# Fitting a minibinder to a bacterial oxidoreductase domain

The starting design was an 87-residue minibinder that lay against its target, a bacterial oxidoreductase FAD/NAD(P)-binding domain-containing protein, using a leading loop and two of its three helices. All structures and binding effects described here were computed, and none was measured in a lab.

Target sequence: MTAGLPFLFVASGTGISPFHSFVKQYEGLDYQVLHGVRLAEESYEREEYESGRYIACTSQDEKGDFHGRVTDYLIANPVNSDTLCYLCGNCDMIHDVFDILEKQGVKSENILTEVYF

Starting binder: NSNFRLPPFAGEITLYLILNGPSMSEAELDAEIARIYDAKVAEADARIDAEPSLSDEEKRAWKRAFRQRAREVAAQTRRVVLRLAAQ

Folding the sequences together gives this model.
């Protein structure tokens, strides 16, 4: 089994909800969450994640973990090509992150997306 | 873009299948995907039918679009699970 295969969860706004439930259910999972929000206060559930596994990318203040969008973070912090990626949120974020991940060598079959319909 | 939204299909269900599916037989995996697909379609249909801002024609269009997306996600998830099972 590939329990050691890393997960990257990329969310915008309320797109984080599936990941919150999931990481609570599967303790010890190897994951990194990137959460794009406008303001740091919108990352209210940060304490629900294991230390160091959640990055708040705040586009409209400097109080988050990283000032900028999730795309800016990924460009500065590339992922390994064998990462399983799950993208959930608005269409523009998903499109841009997908393109960045492919350019970093992540196979499109390993990038799972959910656009709010 | 209206305020009307459907429940996400790919969320917890996709991650559940990726983590648990590699230990399933192919038949078990397909049955689980079918169960999840049927449940999500039923939920979506009910929410669409209950939305007063949609005409009958719009309701049919939303149902078609949801099923198409759900099938795409299910197919991609199945491929990922089977590849992980083969490692």

The binder's loop ran past target E114 and F117. In helix 1, T14 rested on target L112, while L15, I18 and L19 covered a largely aromatic patch formed by target F7, F9, F22, Y26, L29 and Y86. Helix 3 made hydrogen bonds to target N110, I111 and T113, and ended with binder L84 against target L5.

Each design was built from the best one so far, the parent sequence, and compared with it. Swaps always refer to binder residues.

## The tip of helix 3 and the face of helix 1

The binder bearing L84F was predicted to perform like the parent sequence. At the tip of helix 3, leucine had touched target L5, and the larger phenylalanine also reached target T2 and L84. The extra contact brought no clear benefit, so leucine stayed.

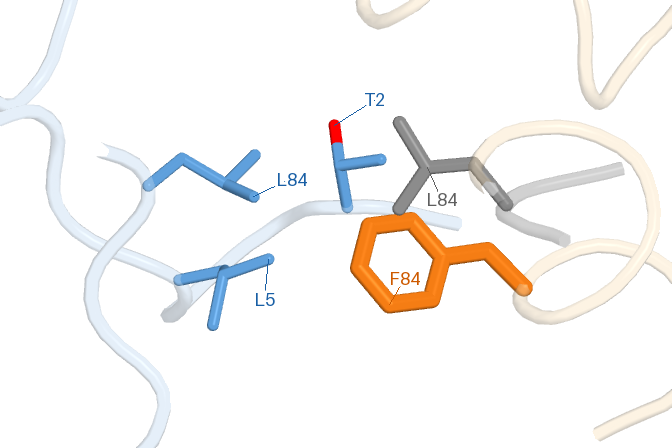
L84F beside target T2, L5 and L84, with the old side chain in gray, the new one in orange and target residues in blue. Each close-up shows one of several predicted models, with close polar atoms joined by dashes; the text counts only contacts that most of the models share.

A design combining F9Y, E12L and L15P showed a loss in predicted affinity and had no reliable pose. Binder F9 had bonded through its backbone to target E114, E12 to target S21, and L15 had nestled against target F9, F22 and Y86. Proline disrupts helices and leucine cannot replace glutamate's hydrogen bond, so either could have contributed.

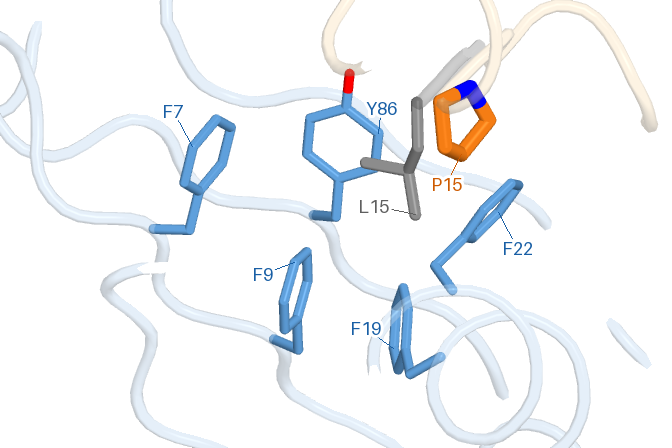
L15P with target F7, F9, F19, F22 and Y86.

Checked in silico, L15R, N20H and L84K together looked like a major downgrade. The binder could no longer be placed with confidence. Two leucines that had sat on hydrophobic target surface became charged, and the asparagine that bonded to target Y26 was replaced. Burying charge is costly, though no single swap could be blamed.

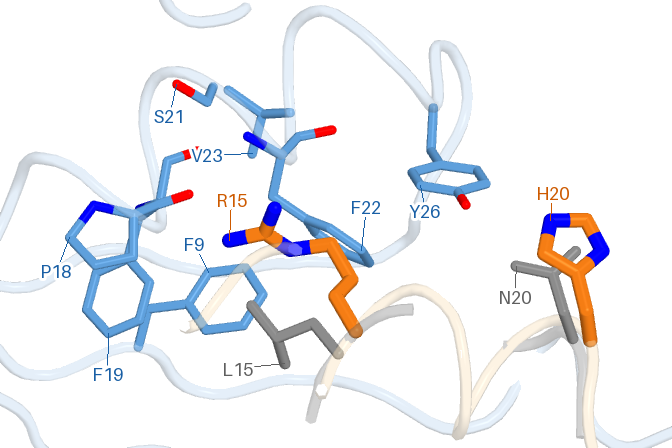
L15R and N20H, laid onto the earlier design's pose, near target F9, F22 and Y26.

With V80S, binding was expected to be poorer. The valine in helix 3 had only grazed target L84 and E109, yet the serine design had no dependable pose. A small polar side chain may have given up useful hydrophobic cover here.

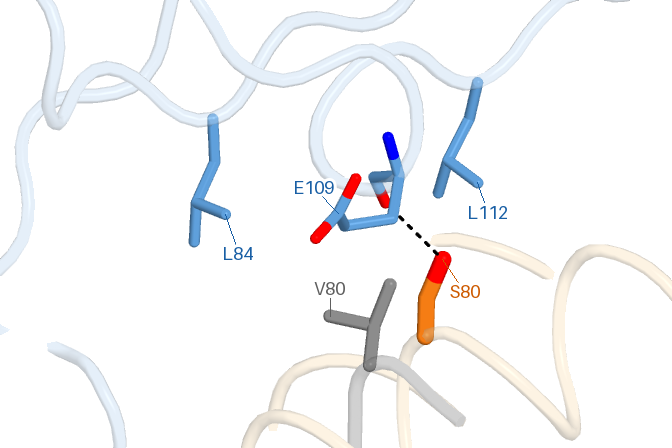
V80S near target L84, E109 and L112.

The binder bearing V80I outperformed the parent sequence in the prediction. With one more carbon than valine, isoleucine settled against target L84 and L112. Together with the serine result, this suggested that the position rewarded a hydrophobic side chain long enough to reach the target's strands. V80I was carried forward.

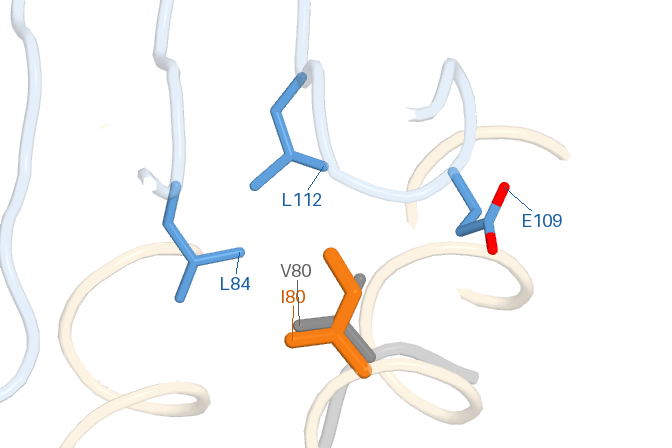
V80I with target L84, E109 and L112.

## The aromatic patch and the body of helix 3

The design with L15F, Y16L and I18F suffered a large loss in modelled affinity, and its placement became uncertain. Binder L15 and I18 had both leaned on target F7, while Y16 skimmed target F22 and Y26. Two new rings on one helix face may have crowded the patch, but the loss of the tyrosine could also have mattered.

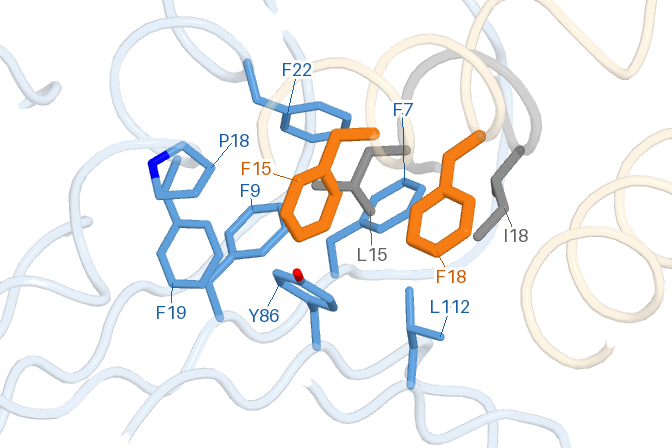
L15F and I18F near target F7, F9, F22 and Y86.

On the computer, F9Y, L15Y and F66Y looked like a wash. Tyrosine at binder position 15 kept contact with target F9, F22 and Y86, trading target F7 for F19. Binder Y9 retained the backbone bond to target E114 and also packed against it, while binder P8 lost its contact there. Position 66 stayed clear of the target. The rings were tolerated, but none of the swaps was kept.

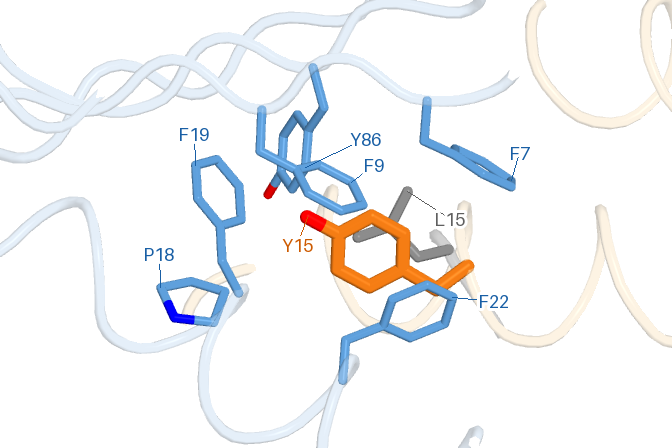
L15Y among target F7, F9, F19, F22 and Y86.

With A61G, A70L and I80K in helix 3, binding was likely to be much poorer. No trustworthy pose emerged. Neither alanine had touched the target consistently, whereas I80 had rested on target L84 and L112. A charge in that hydrophobic spot was a plausible cause, although glycine may also have loosened the helix.

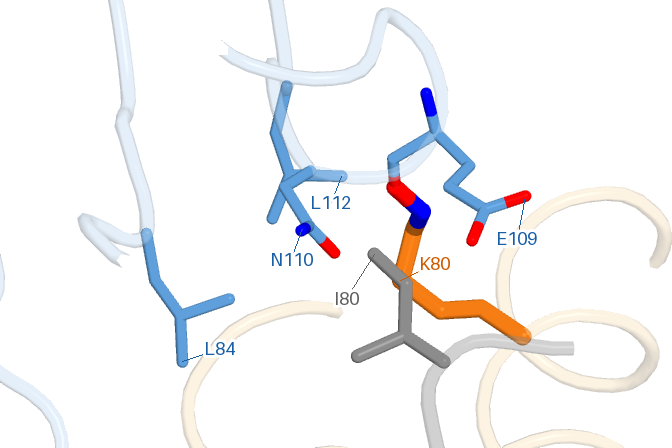
I80K near target L84, E109, N110 and L112.

The binder bearing L15K alone was predicted to underperform the parent sequence. Lysine kept target F22 and met target P18, but left target F7, F9 and Y86, and the whole binder shifted. Binder F9 lost its backbone bond to target E114 and T14 came off target L112, which new contacts from binder G11 and I18 apparently did not offset. The aromatic patch seemed a poor home for a charge.

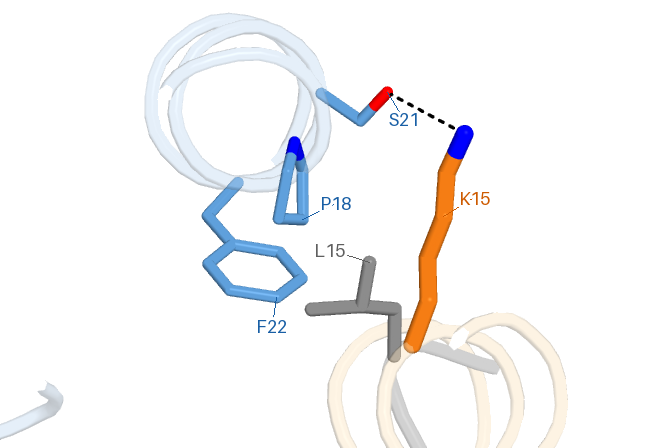
L15K with target P18, S21 and F22, the old binder laid onto the new pose.

L15F by itself gave no real change in computed affinity. Like tyrosine, phenylalanine sat among target F9, F19, F22 and Y86 and gave up target F7. Binder L6 and R69 also picked up target F117. Leucine stayed, and the earlier failure of L15F, Y16L and I18F evidently needed more than this one ring.

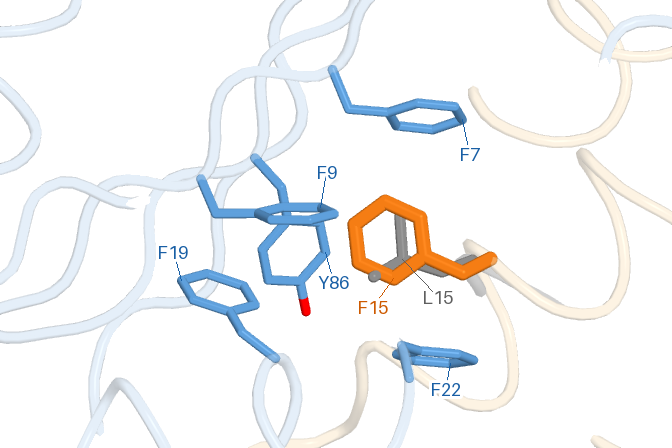
L15F among target F7, F9, F19, F22 and Y86.

## The target's strands and the binder's outer positions

Checked in silico, R5Q, T14W and A70L looked like a major upgrade. In helix 1, threonine had touched target Y86 and L112, and tryptophan kept both while spreading across target F7, L84 and C85. In the loop, arginine had merely brushed the target's tail, whereas glutamine lay on target Y116 and bonded to the backbone of F117. L70 made no lasting target contact.

Helix 3 adjusted too. Binder V73 met target L112 as Q76 left it, and R79 formed a salt bridge with target E109. The broad indole ring seemed well suited to the hydrophobic strand surface, but this design could not divide the credit. All three swaps entered the parent sequence.

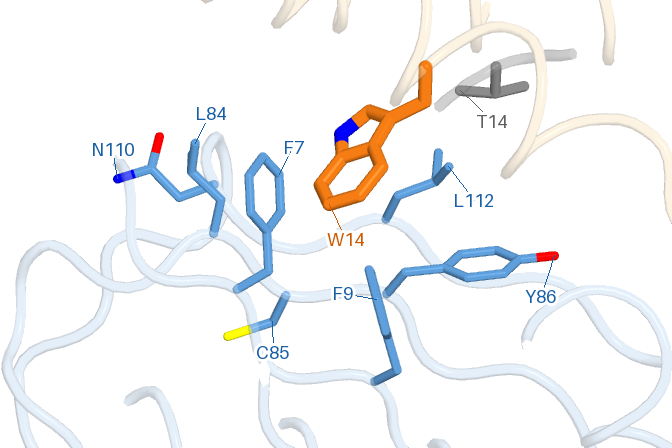
T14W with target F7, L84, C85, Y86 and L112.

With I33M, A39E and R60E, binding was expected to be comparable. The first two sat in helix 2 and the third in helix 3, and none engaged the target before or after. Even a charge reversal made little difference there, and the swaps were set aside.

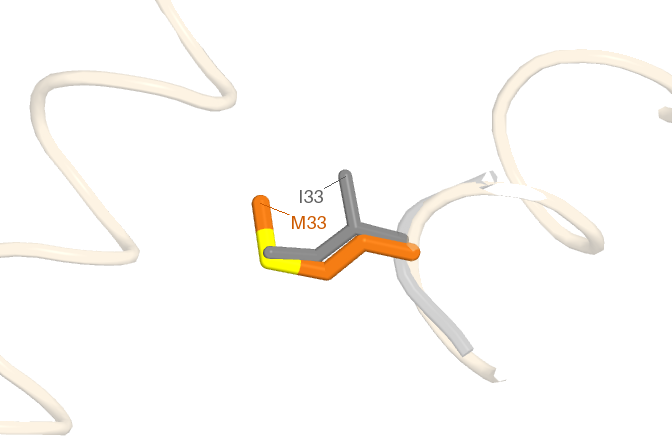
I33M, with no target residue close enough to be drawn.

The binder bearing R83Q was modelled as performing like the parent sequence. Arginine, near the end of helix 3, had hydrogen bonded to target N110, and glutamine made no regular contact. That bond appeared dispensable, perhaps because water competes well at the rim of an interface. Arginine remained.

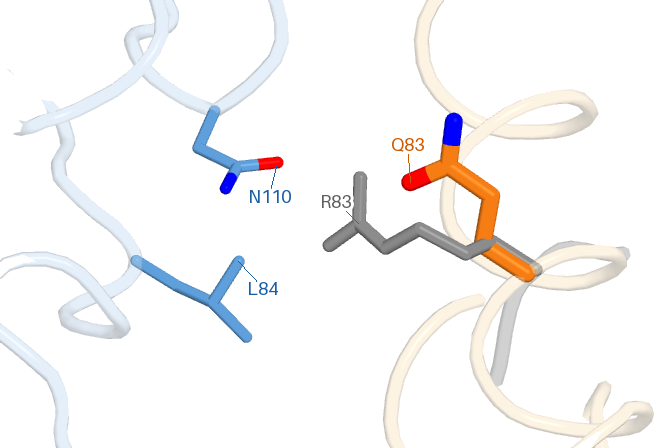
R83Q near target L84 and N110.

W14Y produced a large loss in predicted affinity. Tyrosine still lay on target C85, Y86 and L112, and it added hydrogen bonds to the backbone of target C85 and N110. However, it no longer covered target F7 and L84, and binder Q5 slipped off target Y116. This single swap showed that the parent sequence depended heavily on W14, probably for hydrophobic coverage that new hydrogen bonds could not replace.

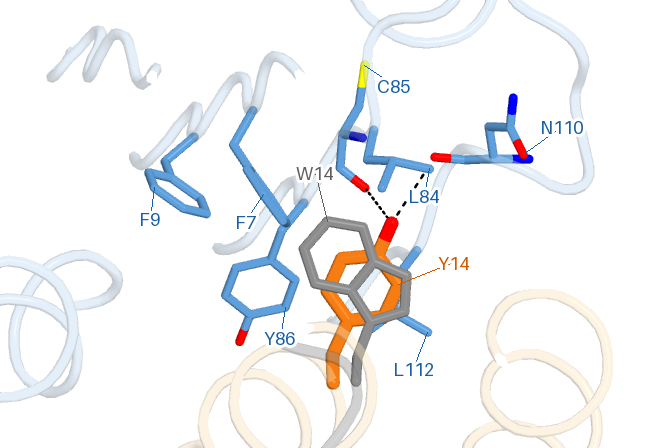
W14Y with target F7, L84, C85, Y86, N110 and L112.

## The leading loop and the helix ends

In the model, F9Y, A10G and L15W looked like a steep downgrade. Binder Y9 lost the backbone bond to target E114, while G10 kept its own. In this parent sequence, L15 had lain on target F7, F22, Y26 and L29, and tryptophan exchanged target Y26 for F9. A second tryptophan beside W14 may have been too bulky, or glycine may have frayed the start of helix 1. The contacts did not settle which.

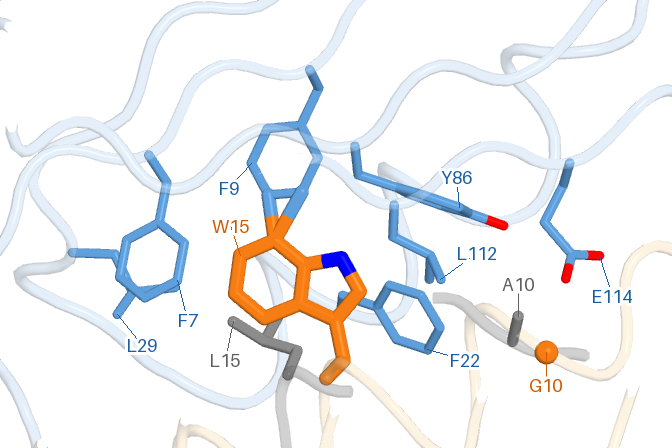
L15W and A10G near target F7, F9, F22, L29, Y86 and E114.

With G11A, R83S and L84I, binding was likely to be far poorer. Binder G11 had sat lightly against the target, and alanine pressed on target P18, F22 and Y86, with a backbone bond to Y86. Meanwhile binder A10 lost its bond to target E114, and P8 left target C88. Binder S83 dropped the bond to target N110, and I84 only grazed target L5. Since losing the N110 bond had cost little before, one possibility was that the new methyl group wedged helix 1 out of position.

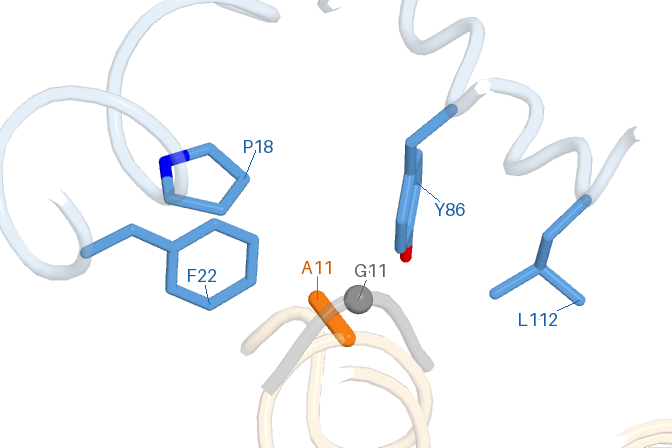
G11A against target P18, F22, Y86 and L112.

The binder bearing Q5E, E12I and L84V was predicted to fall far short of the parent sequence. Binder E5 touched target F117 but lost glutamine's backbone bond and its contact with target Y116. Binder E12 had skimmed target F22, whereas I12 packed against target P18 and F22 and bonded through its backbone to target Y86. V84 no longer reached target L5. The pose shifted and W14 came off target F7 and L84, the same coverage lost with W14Y, though the responsible swap was unclear.

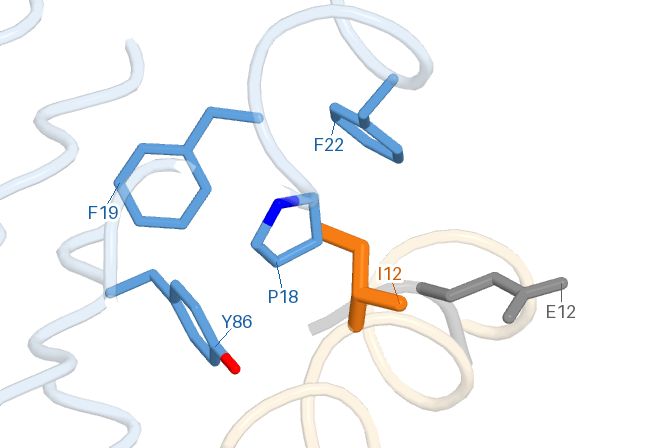
E12I with target P18, F19, F22 and Y86.

L84I alone left computed affinity about the same and was not kept. Isoleucine just brushed target M1 and L5, where leucine had packed on L5, so the tip of helix 3 seemed forgiving. This strengthened the suspicion of G11A in the earlier combination, although neither it nor R83S was tested alone.

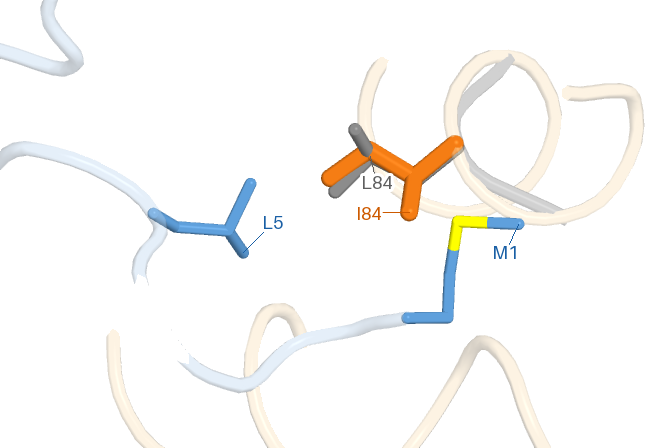
L84I beside target M1 and L5.

## What this target wants

The best design carried R5Q, T14W, A70L and V80I. It was predicted to bind far better than the starting design, with a confidently modelled interface.

Final binder: NSNFQLPPFAGEIWLYLILNGPSMSEAELDAEIARIYDAKVAEADARIDAEPSLSDEEKRAWKRAFRQRLREVAAQTRRIVLRLAAQ

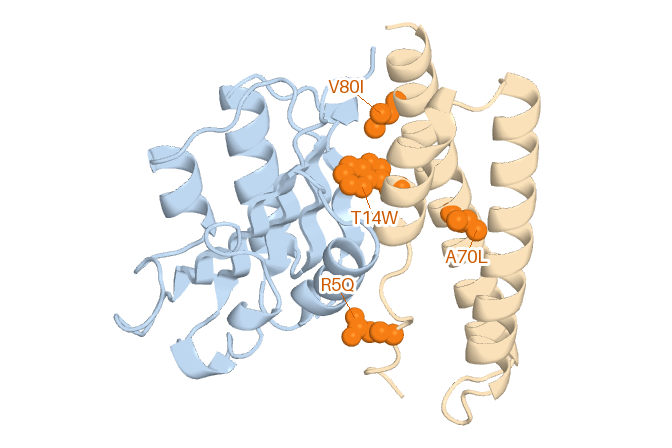
The final complex, with the target in pale blue, the binder in pale orange and the side chains that differ from the start as orange spheres.

Above all, the predictions favored tryptophan at binder position 14, spanning target F7, L84, C85, Y86 and L112. Beside it, binder L15, I18 and L19 formed a hydrophobic face over target F7 and its neighbours. Position 15 accepted phenylalanine or tyrosine before W14 arrived, but nothing beat leucine. At position 80, isoleucine was preferred to valine, although in the final pose it lay against target E109.

Polar contacts framed this core. Binder Q5 held the target's tail, the backbone of binder F9 and A10 bonded to target E114, and R69, Q76 and R79 lined the stretch from target E109 to T113. Positions 83 and 84 had some latitude.

The predictions argued against tyrosine at position 14, charge at 15 and serine at 80. With less certainty, because the swaps came in groups, they also disfavored proline or tryptophan at 15, lysine at 80 and anything larger than glycine at 11. Added contacts tended not to help when they came with a loss of W14's coverage or of the backbone bonds to target E114.